# Shaping a minibinder against a Symbiopectobacterium DUF2511 protein

The target is a DUF2511 domain-containing protein from Symbiopectobacterium.

Target sequence: MDGKTMKKIVITALVPLMSAGAYAAGDKSKTITAKSYGDKWPFTFEKGELICSTGIVVLKNSKDGKVYALNGMANALADSGRKLGKSPILNNKAVTKPDPHVAGYQMSTVDIMMEGRDLCN

Starting binder sequence: SRDTFSDPEEFEMLATTAATYMRAHGITDVDDGMVALQGLKREYDLSDLILDKVIKRALEGLGF

Co-folded model of the target and the binder:
Amino acid sequence: MDGKTMKKIVITALVPLMSAGAYAAGDKSKTITAKSYGDKWPFTFEKGELICSTGIVVLKNSKDGKVYALNGMANALADSGRKLGKSPILNNKAVTKPDPHVAGYQMSTVDIMMEGRDLCN
Amino acid sequence: SRDTFSDPEEFEMLATTAATYMRAHGITDVDDGMVALQGLKREYDLSDLILDKVIKRALEGLGF
Repeated sequence: MDGKTMKKIVITALVPLMSAGAYAAGDKSKTITAKSYGDKWPFTFEKGELICSTGIVVLKNSKDGKVYALNGMANALADSGRKLGKSPILNNKAVTKPDPHVAGYQMSTVDIMMEGRDLCN
Repeated sequence: SRDTFSDPEEFEMLATTAATYMRAHGITDVDDGMVALQGLKREYDLSDLILDKVIKRALEGLGF
């Protein structure tokens, strides 16, 4: 059995298909959808790419490619007119749903932000 | 207990109060906030639903 694993292990040249579509070296991402979050989905669009880049957490709308800030660091970049790559970072208020329990507030994005932040770990 | 808020100024005051407490005690996530802020929950007769929202708003205010 000593040589059996050599050729078969080489066949696992499954260089992992790093389906985490990184914007730059070290960036992590994953696709999230309204369907998988159900009633907890706070956005007006149905699908996006959740991205963590050096502690900056954003959501890219899959339909139009617009990039929305999810955490304080991303908001600071948006406020200063900074971009993630070629994409402006936008405030997410216009694309979040009103909160049905708290008048004048939008649904929280904190749970999705925390999930995005965990991508960088 | 309250499971809706019609006064956004009161909600923001609660979130600011929660954020101040969380900063002072090094609380940085929702689960720890839910444990630590039971006093606020009781004082304002909040549901767990509303306390969760107060804490999440507080985290945003702290820059998370």

All structures and effects on binding described here are computed rather than measured.

## Helix 3 and the C-terminal tail

What does E60M do to the starting binder, our first template? Glu60, in binder helix 3, rests against target Val110.

Result: The edit is predicted to impair binding severely. The mutant has no reliably modelled pose, so contacts cannot explain why, but a hydrophobic neighbour evidently does not guarantee that methionine fits.

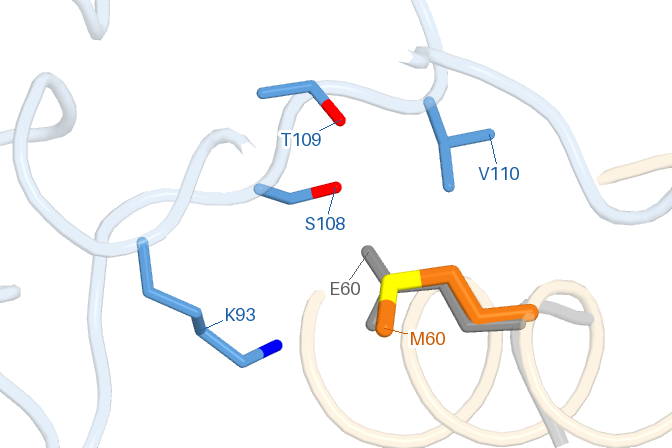
E60M overlaid on the template's pose near target Ser108, Thr109 and Val110, with the old side chain gray, the new one orange and target residues blue. In every panel, a dashed line is a polar contact in that particular model; the text counts only contacts that most of the models share.

What about G63F? Gly63, in the binder's tail, shares a backbone hydrogen bond with target Gly72.

Result: This is computed to be strongly unfavorable. The bond survives, and binder Leu59, Glu60 and Phe64 gain contacts with target Val110, Ser108 and Asn71, respectively. Added contacts need not mean a better design, and these leave the loss unexplained.

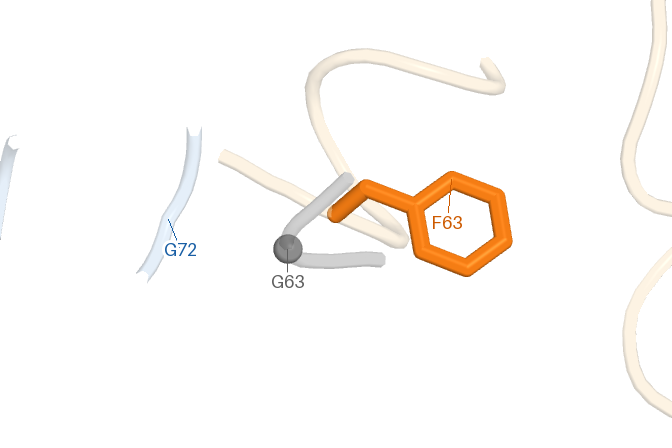
G63F beside target Gly72.

How do K53R and F64Y fare together? Binder Lys53 forms a salt bridge with target Asp99 and touches target His101, while binder Phe64 bonds to target Gly72, backbone to backbone.

Result: The pair is expected to hurt badly. Both polar links persist, although Arg53 trades target His101 for Val102. Either that shift or the added hydroxyl could be responsible.

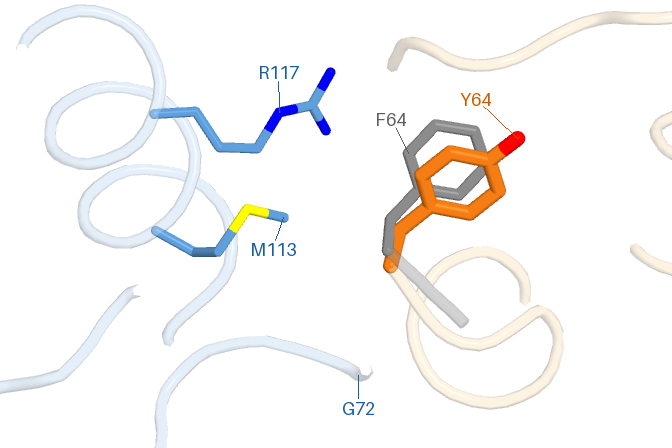
F64Y with target Gly72, Met113 and Arg117.

What follows from I50H with K56I, both in helix 3? Ile50 grazes target His101 and Val102; Lys56 lies against target Ser108 and Val110 and pairs its charge with Asp111.

Result: The mutant is predicted to be highly deleterious and cannot be placed with confidence. Isoleucine cannot form the salt bridge, a plausible cost, though I50H may contribute.

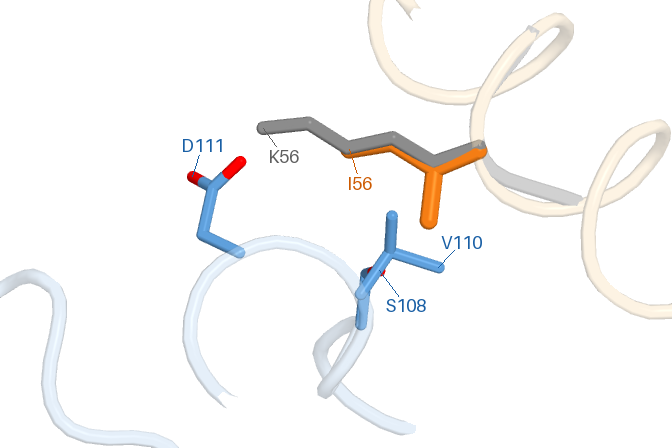
K56I overlaid on the template's pose, with target Ser108, Val110 and Asp111.

What if binder Glu60, against target Val110, keeps its charge but shortens through E60D?

Result: Predicted binding is greatly impaired, again without a dependable pose. Since methionine also fares poorly, the position may need both glutamate's reach and its carboxylate.

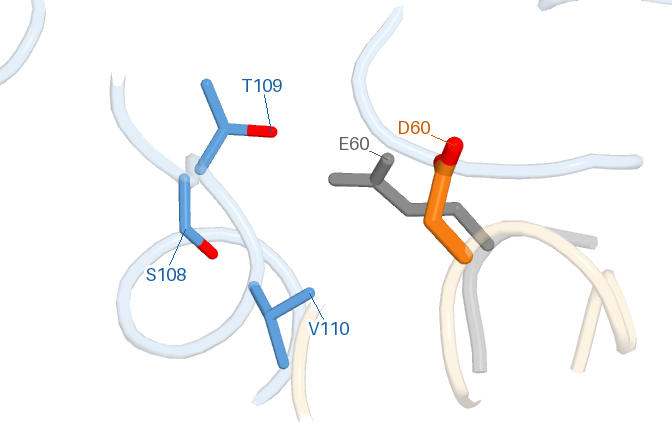
E60D near target Ser108, Thr109 and Val110.

## Around target Tyr105

How does binder helix 1 respond to P8V with F11Y? Pro8 and Phe11 both lean on target Tyr105, and Phe11 also meets target Val102.

Result: The combination is computed to be very unfavorable. The new residues keep those partners, but binder Phe64 loses its bond to target Gly72. The binder may sit differently, though neither edit can be singled out.

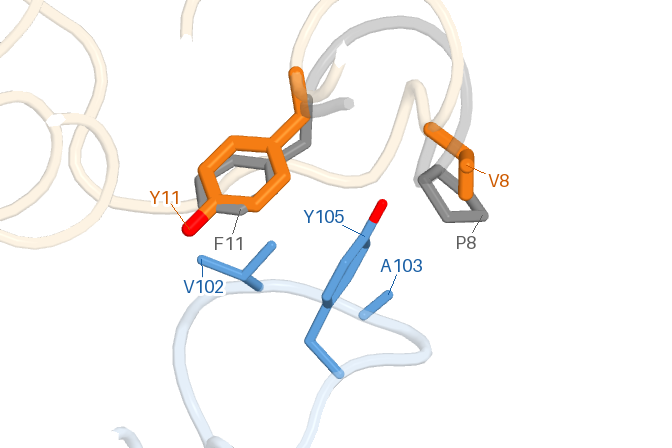
P8V and F11Y with target Val102, Ala103 and Tyr105.

And F11L alone, which replaces the ring against target Val102 and Tyr105 with a branched aliphatic group?

Result: This edit is expected to hurt considerably. Leu11 reaches both partners, suggesting that the size or flatness of the ring matters beyond its hydrophobicity.

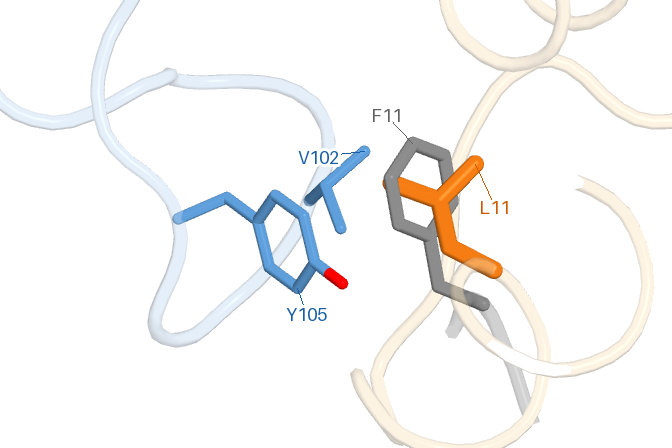
F11L facing target Val102 and Tyr105.

What does R57L do? Arg57 reaches target Tyr105 from binder helix 3.

Result: A strongly deleterious effect is predicted, and no trustworthy pose emerges. Leucine may lack the length or polarity this site favors. The starting binder remains the template.

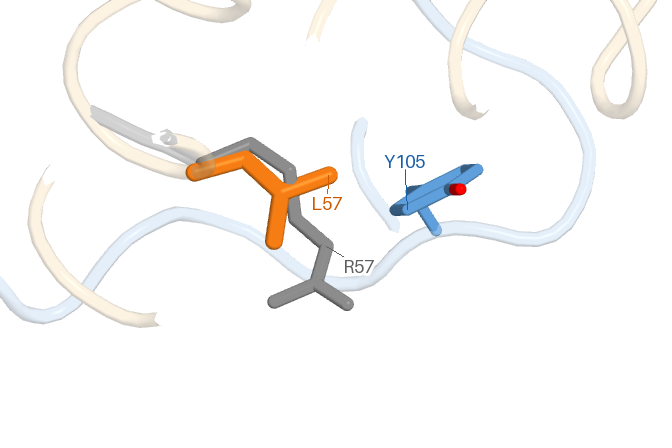
R57L overlaid on the template's pose beside target Tyr105.

## The periphery and the N-terminal loop

What happens with M13E and G61I? Neither Met13 in helix 1 nor Gly61 in helix 3 has a consistent partner on the target.

Result: The pair is predicted to improve binding, and this mutant becomes the template. Neither new residue engages the target steadily, and binder Asp3 loses its backbone hydrogen bond to target His101, so contacts do not explain the gain. Replacing a flexible glycine might steady helix 3, but the credit cannot be divided.

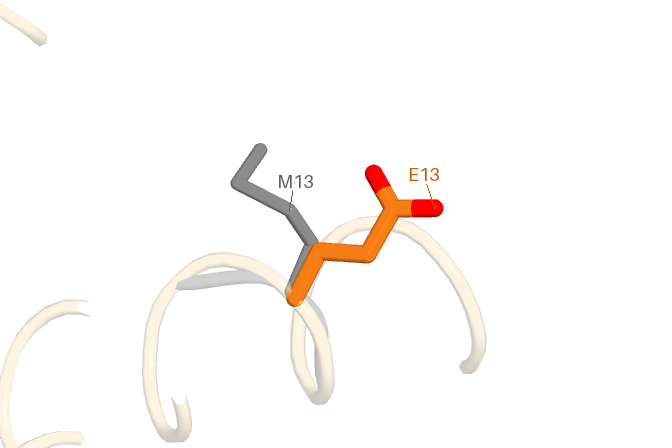
M13E, with no target residue close enough to draw.

What about F5I in the binder's N-terminal loop? Phe5 makes backbone hydrogen bonds with target His101 and Ala103 and presses against Val102.

Result: The edit is computed to be favorable and joins the template. Ile5 keeps the bonds but gives up the Val102 packing; binder Asp3 regains its bond to target His101, and binder Arg57 leaves target Tyr105. Perhaps the β-branched side chain favors an extended backbone suited to pairing with the target loop.

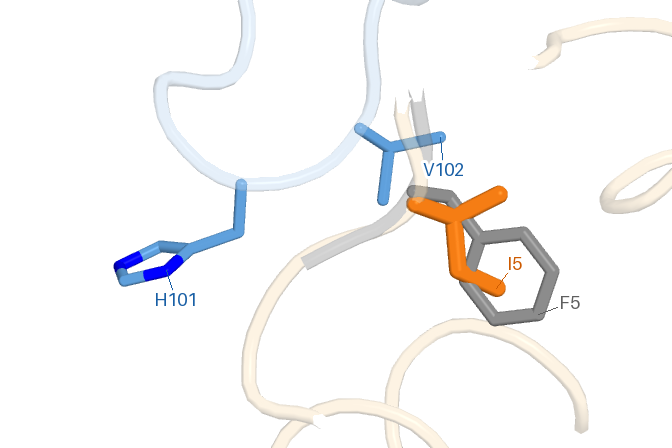
F5I alongside target His101 and Val102.

## The binder's interface rings

How does a smaller, polar ring fare in F11H? Binder Phe11 still sits against target Val102 and Tyr105.

Result: Histidine is predicted to impair binding sharply, although it touches both. Taken with leucine, this suggests a preference for a side chain that is both aromatic and nonpolar.

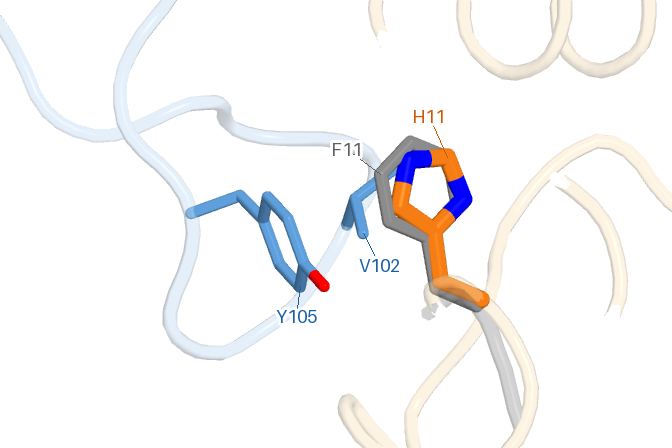
F11H with target Val102 and Tyr105.

What does the same exchange do in the tail, as F64H? Phe64 holds target Gly72 through its backbone.

Result: It is expected to hurt greatly, and the mutant's placement is uncertain. Histidine offers the same backbone groups, so the phenyl ring probably contributes something that the hydrogen bond does not reveal.

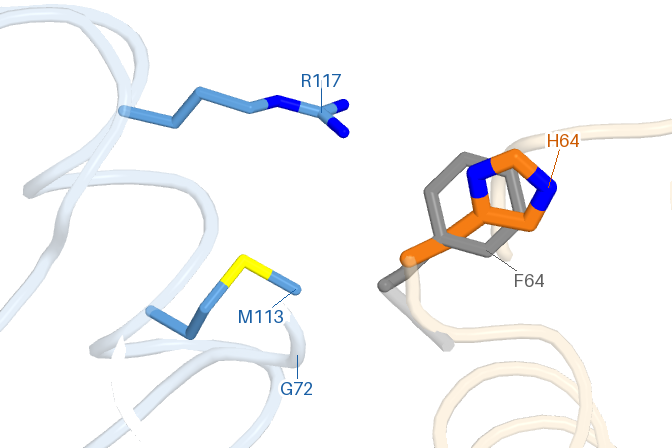
F64H overlaid on the template's pose, near target Gly72, Met113 and Arg117.

## Polar contacts and the interface rim

What comes of I50L with K56N? Binder Ile50 only brushes target His101 and Val102, whereas binder Lys56 meets target Ser108 and Val110 and forms the salt bridge to Asp111.

Result: Together they are computed to be highly unfavorable. Leu50 keeps the glancing contacts, and Asn56 keeps the packing but loses the bridge. Both mutants lacking Lys56 point toward its charge, although neither isolates it.

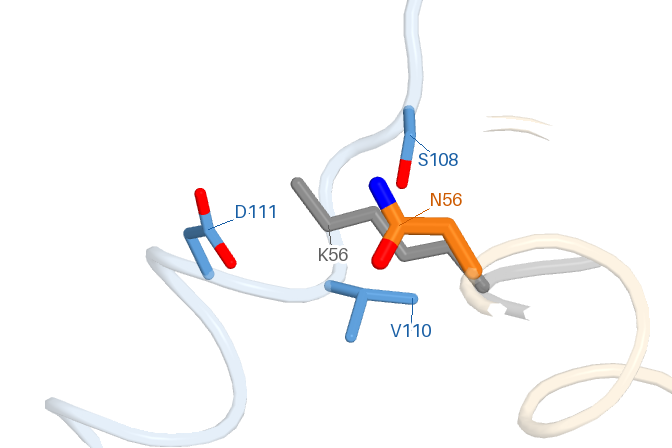
K56N with target Ser108, Val110 and Asp111.

What if both ends change, through D3L and G63Q? Binder Asp3 has its backbone hydrogen bond to target His101, and in this template Gly63 just skims target Gly72 and Met73.

Result: The pair is predicted to be roughly neutral and is not kept. Leu3 loses the bond and only grazes His101, Gln63 brushes target Gly72 and Asn75, and binder Arg57 returns to target Tyr105. These positions seem to allow some variation, unless opposing effects cancel.

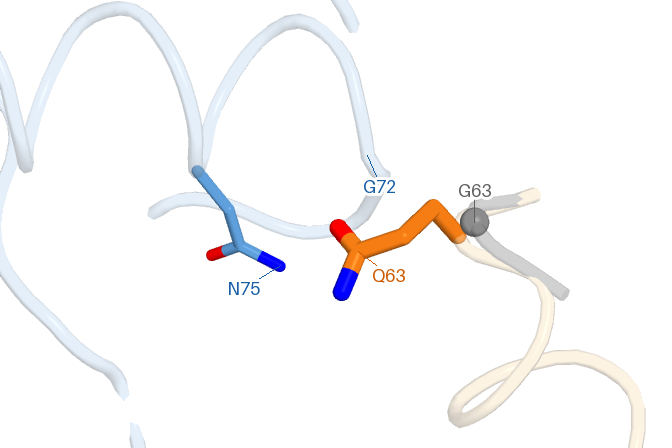
G63Q near target Gly72 and Asn75.

How about F11W with E12R in helix 1? Phe11 contacts target Val102 and Tyr105, while Glu12 lies against that tyrosine and hydrogen-bonds to it.

Result: The prediction is strongly deleterious. Trp11 retains both partners, but Arg12 makes no lasting contact, and binder Pro8 parts from target Tyr105. Crowding by the larger ring, the lost hydrogen bond, or both could account for it.

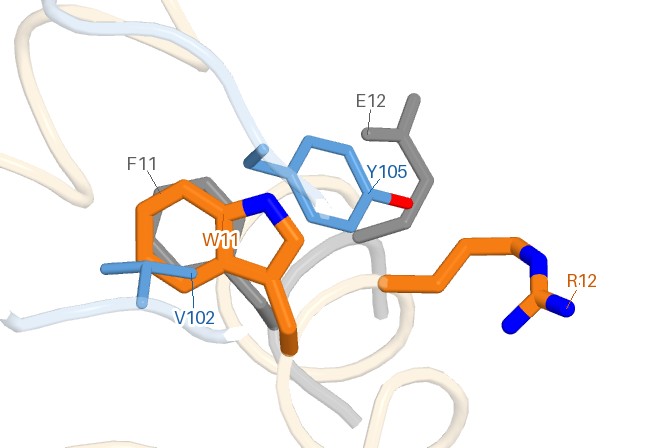
F11W and E12R beside target Val102 and Tyr105.

What does trimming a carbon with I50V do? Binder Ile50 makes only light contact with target His101 and Val102.

Result: Little change in binding is expected, and the template keeps Ile50. Val50 has no steady partner, while binder Lys53 gains contact with target Val102. Position 50 appears to contribute little directly.

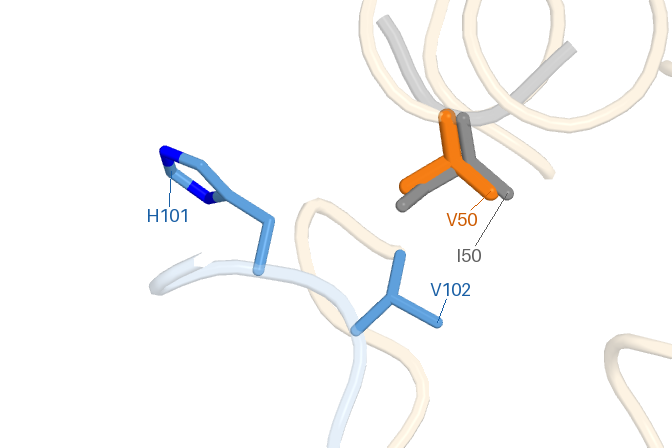
I50V with target His101 and Val102.

## The whole interface

The best design carries F5I, M13E and G61I. It is predicted to bind far better than the starting binder, with a confidently modelled interface.

Final sequence: SRDTISDPEEFEELATTAATYMRAHGITDVDDGMVALQGLKREYDLSDLILDKVIKRALEILGF

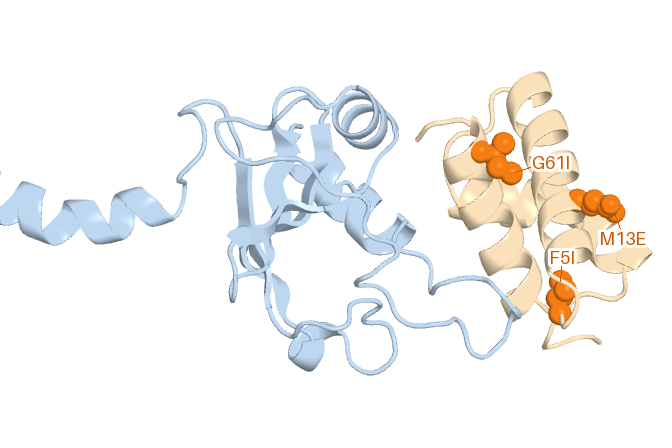
The final complex, with the target pale blue, the binder pale orange and the side chains from F5I, M13E and G61I as orange spheres.

The predictions favor a binder that grips the target's loop from Asp99 to Tyr105. Binder position 5 pairs its backbone with target His101 and Ala103, with isoleucine preferred to phenylalanine. Binder Thr4, Leu49 and Lys53 surround His101, and the lysine also forms a salt bridge with target Asp99. At target Tyr105, the favored binder residues are Pro8, a hydrogen-bonding Glu12 and the plain nonpolar ring of Phe11.

Farther along, the predictions favor a positive Lys56 facing target Asp111, a full-length Glu60 against target Val110, and Phe64 bonded to target Gly72. Binder Glu13 and Ile61 are favored as a pair despite lacking steady target contacts.

The clearest things to avoid on the binder are leucine or histidine at 11, leucine at 57, methionine or aspartate at 60, phenylalanine at 63 and histidine at 64. The case against changing positions 8, 12, 53 and 56 rests on paired edits and is less certain. Even a conservative edit that keeps the same partners can be predicted to cost a great deal.